Engineer: What surface does this 65-residue minibinder cover on its target, the 3-hydroxylacyl-ACP dehydratase from Kushneria?

The target sequence is: MASLVPHQGPMCLLDHVVNADERHIVAAVISSSNSLFADERGIPVQVALEWMAQASAAWSTLQPREGGTPRQGMLLGARRFEANIDHLALDQPLEVRVSVDTVADSGLGTFEGVLYRAGNTCENDWLAKATLSVLQTPTDA

The starting binder is: MRIDFKSPNRFVVAQYTDDKEEIKYMYKLARSLGKSFAKMYGYKKVKIKAKRDKDGTVKFYVTLQ

Structure prediction before any mutation:
């Protein structure tokens, strides 16, 4: 089985954390950093599923109990995936917002993910959303 | 629509539908997602197999290798 550990840097698809607390995280995505996934119409919107999984891992890393140990999120599934757009423009600033539903001691968590244009203030203007199952694991130091 | 990851390199896109345009979209989604995930996780090939269950659920099984 091929390695599932992403290469440092090139496999991190998020730009930076905008905001985080005990129940949610907002992370910025720069579309041009994800151009590898683009076709003639832009980035397929379902790439956001991995953005949401990575945001959940960043959220886990930032929690006080973790002491800052880096985490990666293994996407186990998505339910109720919905999108209002098929492709994302390469010059479009984006934000992924993830809310925590549950997290078990094993690291298995359920999260609600939503993709917005950066700076969006209207909840109804979402681009994609899903309920995610993610396994949070420590990364190799 | 749902996406289930059965193992690190295998997932299925599934939906209950008999709408041909939805099935066509499901295939395009499965292929596009497979290509993206193959690049993310360092796989070189995407294989897709289609199946319809007796209950009408359409499934596209994606294997990365």
């Amino acid at each position: 089985m091929a390695s599932l550990v992403p290469h440092q840097g090139p496999m991190c698809l998020l730009d930076h954390v905008v905001n985080a607390d005990e129940r949610h995280i907002v992370a910025a995505v720069i579309s041009s950093s994800n151009s590898l996934f683009a076709d003639e119409r832009g980035i397929p919107v379902q790439v956001a599923l991995e953005w949401m999984a990575q945001a959940s891992a960043a959220w886990s890393t930032l929690q006080p109990r973790e002491g800052g140990t880096p985490r990666q999120g293994m996407l186990l599934g998505a339910r109720r995936f919905e999108a209002n757009i098929d492709h994302l423009a390469l010059d479009q600033p984006l934000e992924v917002r993830v809310s925590v539903d549950t997290v078990a001691d094993s690291g298995l968590g359920t999260f609600e993910g939503v993709l917005y244009r950066a700076g969006n203030t209207c909840e109804n203007d979402w681009l994609a959303k899903a309920t995610l199952s993610v396994l949070q694991t420590p990364t190799d130091a | 629509m749902r996406i289930d990851f059965k193992s690190p390199n295998r997932f299925v896109v599934a939906q209950y539908t008999d709408d041909k345009e939805e099935i066509k979209y499901m295939y395009k989604l499965a292929r596009s997602l497979g290509k993206s995930f193959a690049k993310m996780y360092g796989y070189k090939k995407v294989k897709i197999k289609a199946k319809r269950d007796k209950d009408g659920t359409v499934k596209f099984y994606v294997t990365l290798q």

Analyst: It covers a strand edge and the helical patch beside it. The binder's first strand pairs with target L76 and A78 through backbone hydrogen bonds, while its first helix lies across target F37, Q46 and E50. All structures and effects on binding here are computed predictions, not measurements.

Engineer: Is M40L in the binder likely to hurt the interaction?

Analyst: No, the predicted interaction stays about the same. On the binder's helix, M40 rests against target L13, F37 and E50. Leucine keeps those neighbours and adds target P10, so it seems an adequate hydrophobic substitute. With no clear gain, methionine stays.

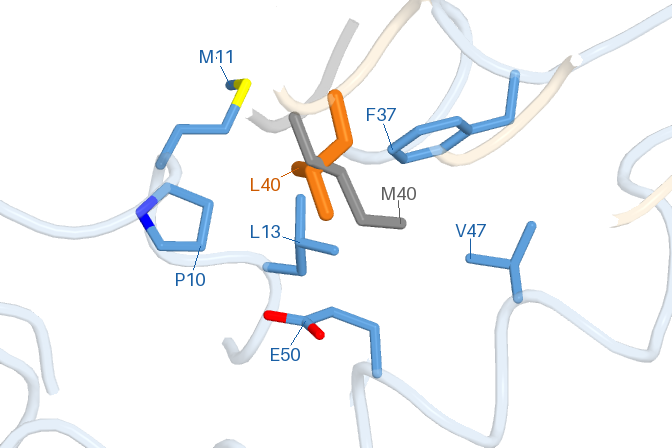
M40L near target P10, L13, F37 and E50, with the old side chain gray, the new one orange and target residues blue. The close-ups each come from a single predicted structure, whose polar contacts are dashed; some don't hold up in repeat predictions, and the text doesn't count them.

Engineer: How would you characterise the impact of S32L on the bound state?

Analyst: The bound state is predicted to be destabilised. S32, on the binder's helix, hydrogen-bonds to target Q46. Leucine's side chain cannot do that, which may explain the loss, though the mutant cannot be placed reliably.

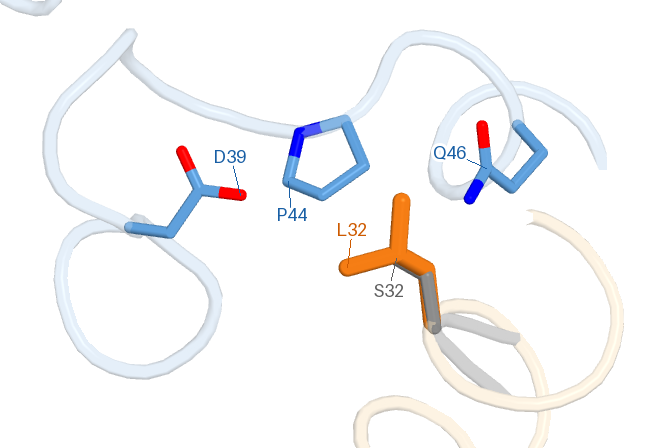
S32L overlaid on the earlier design's pose, beside target D39, P44 and Q46.

Engineer: Does the M40F mutant still hold onto the target as well as before?

Analyst: No, it is expected to hold on less well. Its pose is uncertain, so I can only infer that a rigid ring fits poorly among target L13, F37 and E50, where methionine and leucine are both accommodated.

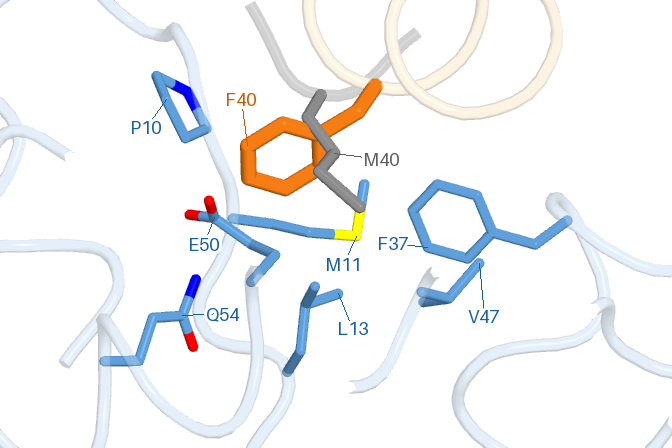
M40F among target P10, L13, F37, V47 and E50.

Engineer: Would L33N hurt the interaction?

Analyst: Yes, the prediction is that it does. L33 on the binder's helix lies against target Q46. Asparagine's contacts are unresolved, but a polar amide probably makes a poor replacement for that nonpolar surface.

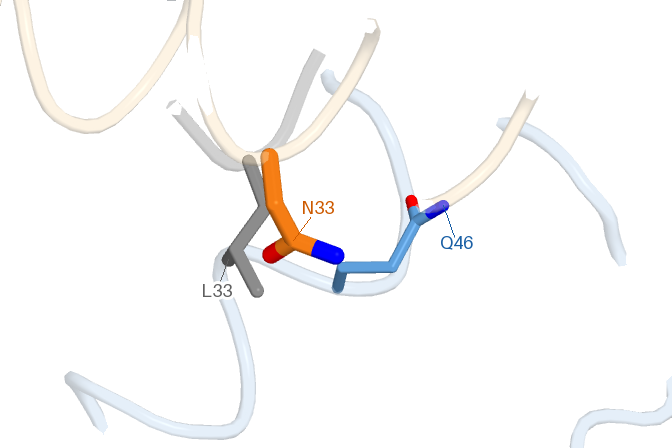
L33N beside target Q46.

Engineer: What does N9L do to the bound state?

Analyst: Its computed stability is essentially unaltered. N9 sits in a binder loop with no lasting target contact, so there may be little to lose, although leucine's placement is uncertain. The starting binder remains the best design so far.

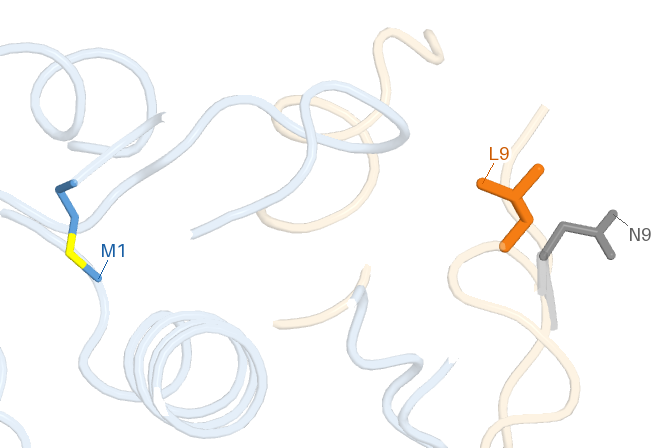
N9L shown with target M1.

Engineer: Does the R2D mutant hold on as well as the starting binder?

Analyst: Yes, and it is predicted to hold on far better. R2, on the binder's first strand, lies against target R79, putting like charges together. Aspartate keeps that contact and adds a hydrogen bond to the backbone of target R80. The charge reversal and new bond plausibly outweigh the loss of binder D4's salt bridge to target R79. R2D is carried forward.

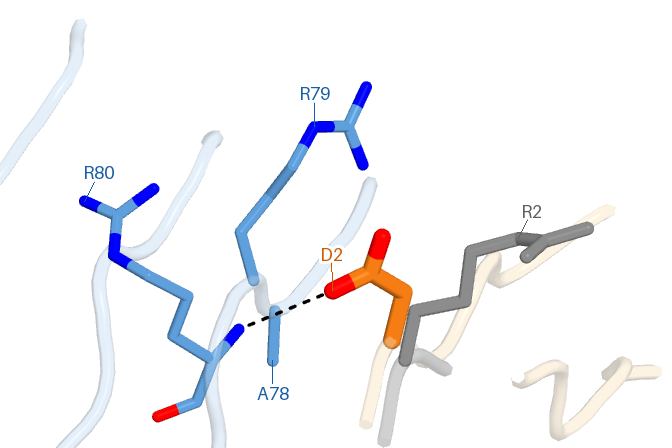
R2D beside target A78, R79 and R80.

Engineer: Is M40V likely to harm that design's interaction?

Analyst: Yes, the predicted harm is large. Binder M40 now touches target P10, L13, F37, V47 and E50, whereas valine reaches only F37. Binder F37 gains contact with target L75, apparently without compensating. Valine seems too short here, and its beta branching is also less suited to a helix.

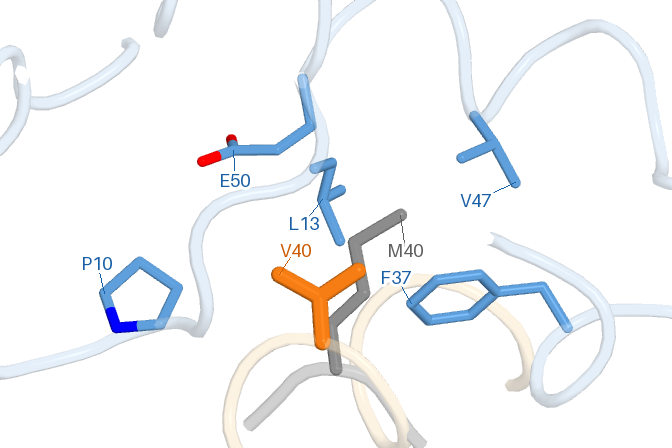
M40V among target P10, L13, F37, V47 and E50.

Engineer: How does K39F affect the bound state?

Analyst: The modelled bound state is destabilised. K39, on the binder's helix, hydrogen-bonds to the backbone of target L36 and leans on target F37. Phenylalanine touches both but cannot donate that bond, which suggests that nonpolar contact alone is insufficient here.

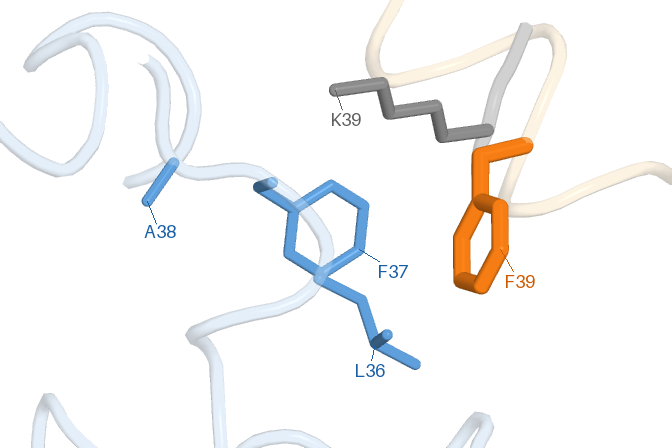
K39F beside target L36, F37 and A38.

Engineer: Does the I3M mutant keep its grip on the target?

Analyst: No, its predicted grip is weaker. I3, on the binder's first strand, pairs backbone to backbone with target A78. Methionine keeps that pairing, reaches target L49 and F81, and adds a backbone hydrogen bond to target R79, while binder D4 regains its salt bridge. These contacts do not explain the decline.

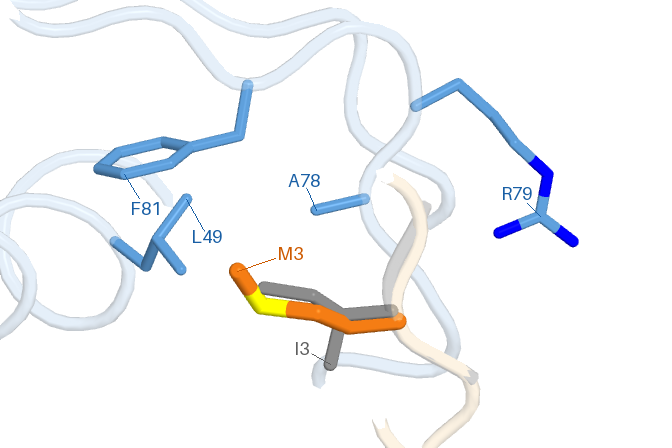
I3M near target L49, A78, R79 and F81.

Engineer: Is F5S+L33Q likely to hurt the interaction?

Analyst: Yes, it is predicted to hurt badly. Binder F5 covers target L75, L76 and G77 and pairs with the L76 backbone, while binder L33 meets target Q46. Neither replacement can be placed with confidence. Losing hydrophobic surface on both strand and helix is a plausible cause, but the mutations' effects cannot be separated.

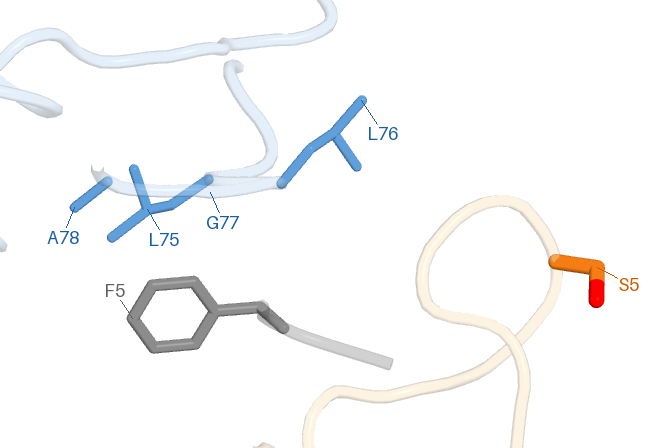
F5S overlaid on the earlier design's pose, along target L75, L76, G77 and A78.

Engineer: What is the impact of D2E+Y41L on the bound state?

Analyst: It is strongly destabilised in the prediction. Binder D2 touches target R79 and bonds to the R80 backbone. Y41, on the binder's helix, touches target G9 and P10 and hydrogen-bonds to E50. The mutant has no dependable pose. Glutamate's extra length, the missing tyrosine ring and hydroxyl, or both could be responsible.

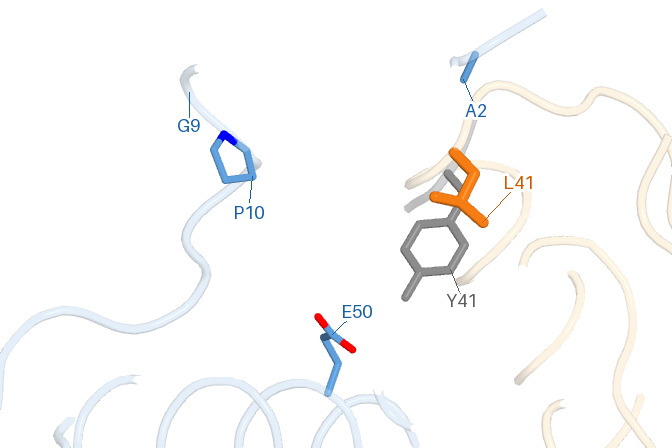
Y41L near target A2, G9, P10 and E50.

Engineer: Does the S36F mutant hold on as well as the best design so far?

Analyst: Yes, and it is expected to hold on better. S36, on the binder's helix, only grazes target F37, P44 and V47. Phenylalanine settles against target L13, F37, V47 and E50, apparently filling a largely hydrophobic hollow. The gain comes even though binder Y41 loses its hydrogen bond to target E50. S36F is kept alongside R2D.

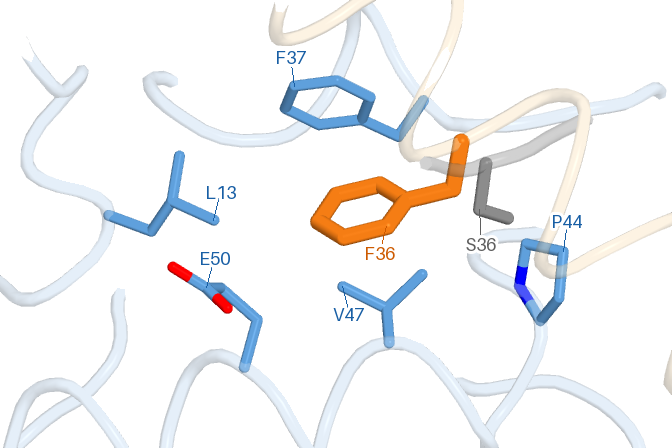
S36F among target L13, F37, P44, V47 and E50.

Engineer: Would F36I then hurt the interaction?

Analyst: Yes, predicted binding weakens. Isoleucine keeps target F37 and V47 but trades L13 and E50 for P44 and Q46. Binder L33 also moves from target Q46 to L49, and binder M40 loses target L13. The ring's reach and shape seem to matter beyond hydrophobicity alone, so phenylalanine stays.

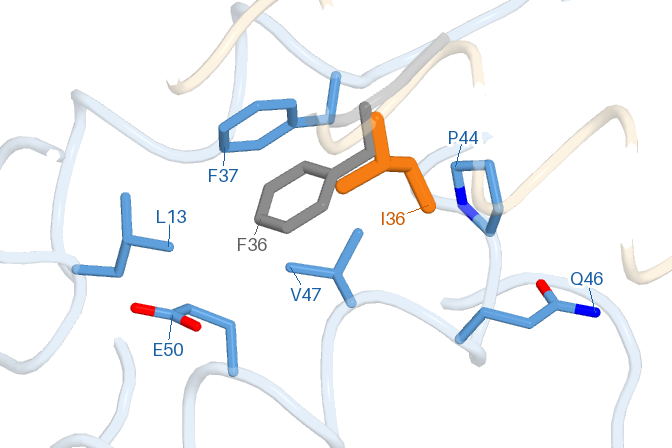
F36I among target L13, F37, P44, Q46, V47 and E50.

Engineer: How would you characterise the effect of L29T+S32N on the bound state?

Analyst: It is predicted to be stabilised. On the binder's helix, L29 touches target Q46 and F81. Threonine gives up F81 but gains a hydrogen bond to Q46. Asparagine at 32 bonds to Q46 as serine does, and also nestles against target P44 and Q46. Elsewhere, binder Y25 gains a bond to target Q46, binder M1 meets target F81, and binder L33 reaches target L49. A glutamine amide both donates and accepts hydrogen bonds, so polar partners probably suit it. The mutations share the credit, and both are carried forward.

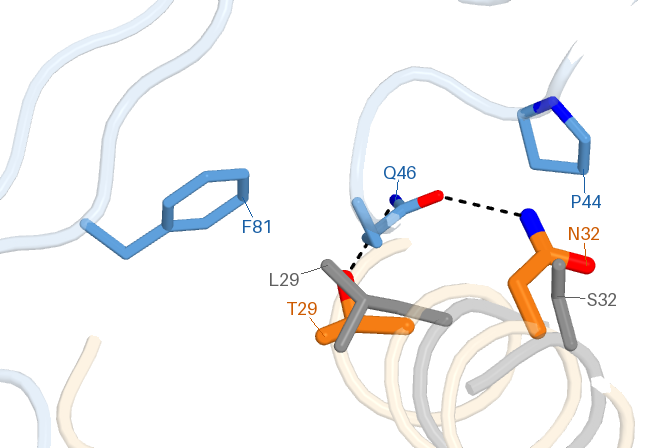
L29T+S32N near target P44, Q46 and F81.

Engineer: Does the P8F+K35R mutant still hold on as well?

Analyst: Yes, about as well, by prediction. P8, in a binder loop, touches target L4, while phenylalanine finds no stable partner. Neither lysine nor arginine at helix position 35 steadily engages the target. Both sites look peripheral, and neither mutation is kept.

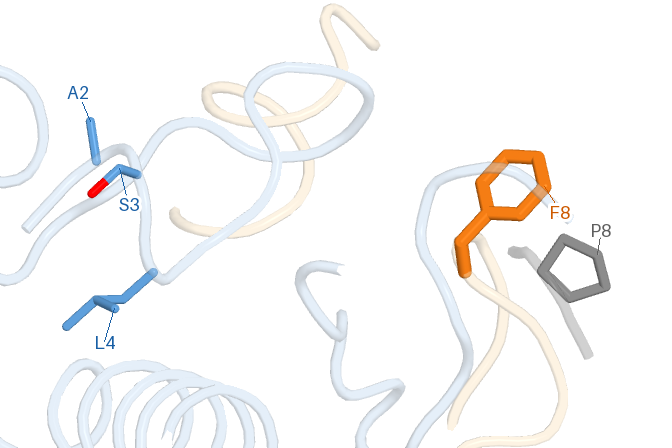
P8F near target A2, S3 and L4.

Engineer: Is K28H likely to hurt the interaction?

Analyst: No, it is expected to stay about the same. K28, on the binder's helix, forms a salt bridge with target D86 but also sits near the positive target R41. Histidine makes no steady contact, so losing attraction and repulsion together may cancel out. Lysine stays.

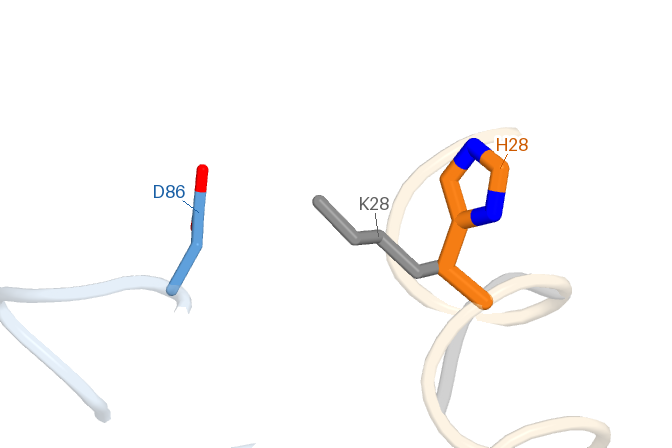
K28H shown with target D86.

Engineer: What does L33Y+F36I do to the bound state?

Analyst: The computed bound state is greatly destabilised. Tyrosine at binder position 33 leaves target Q46, keeps L49, and reaches L75 and E50, hydrogen-bonding to the latter. Isoleucine at 36 loses target L13 and E50 and picks up Q46. The binder shifts: its P8 meets target M74 and its F11 and V12 engage target L76, but its M1 loses backbone pairing with target R80 and F81. F36I is unfavorable alone in an earlier design, and the bulky tyrosine may add to that by displacing the binder.

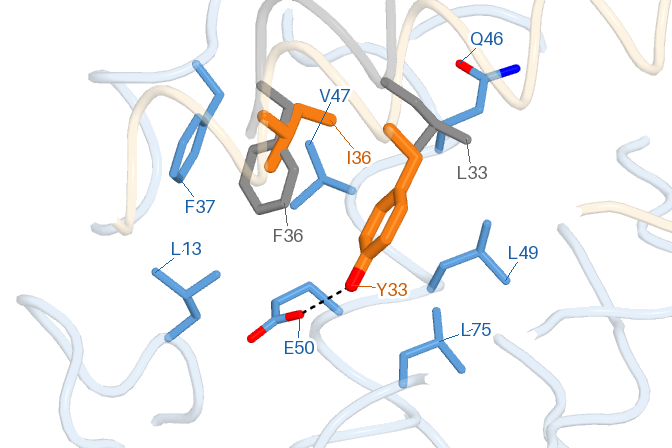
L33Y+F36I among target L13, F37, Q46, V47, L49, E50 and L75.

Engineer: Does the N32I+F36S mutant hold on as well as the best design so far?

Analyst: No, it is predicted to hold on far less well. Isoleucine at binder position 32 still touches target P44 and Q46 but loses the hydrogen bond. Serine at 36 retains only target F37, giving up L13, V47 and E50. Both the lost bond and the emptied hollow probably contribute, in unknown shares.

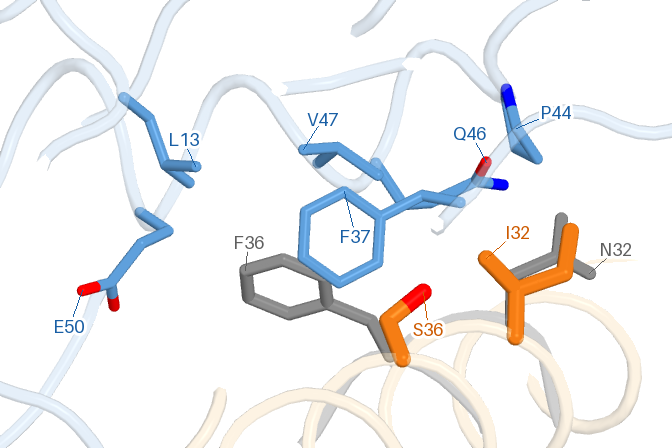
N32I+F36S among target L13, F37, P44, Q46, V47 and E50.

Engineer: Which design comes out best overall?

Analyst: The one carrying R2D+L29T+S32N+S36F. It is predicted to bind far better than the starting binder, and its interface is modelled with confidence.

Its sequence is: MDIDFKSPNRFVVAQYTDDKEEIKYMYKTARNLGKFFAKMYGYKKVKIKAKRDKDGTVKFYVTLQ

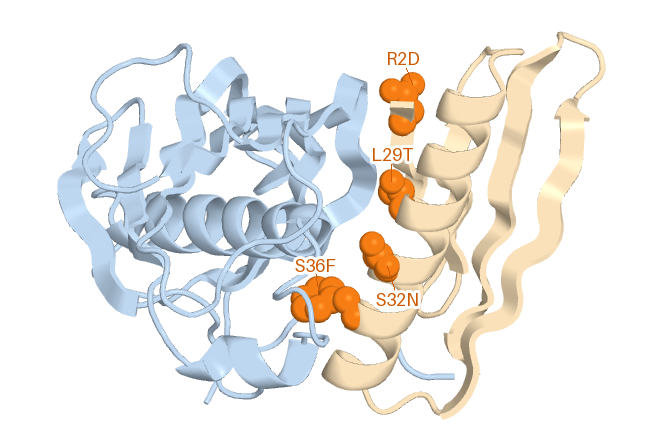
The whole final complex, with the target pale blue, the binder pale orange and the side chains of R2D+L29T+S32N+S36F as orange spheres.

Engineer: So what does this target want from a binder?

Analyst: The predictions favor a strand that pairs with the target's edge through the backbones of binder M1, I3 and F5, with F5 covering target L75 to G77. At binder position 2, beside target R79, they strongly prefer aspartate to arginine.

On the binder's helix, they favor hydrogen-bonding side chains around target Q46, as T29 and N32 provide together with Y25, and a leucine at 33. Position 36 does best with phenylalanine against target L13, F37 and V47. Position 39 suits a lysine that bonds to the target L36 backbone, and position 40 takes methionine or leucine.

They argue against methionine at binder position 3, leucine at 32, asparagine at 33, serine or isoleucine at 36, phenylalanine at 39, and valine or phenylalanine at 40. Extra contact alone does not ensure a predicted gain: hydrophobic bulk seems to help where there is room for it, while the target's exposed polar groups favor hydrogen-bonding partners.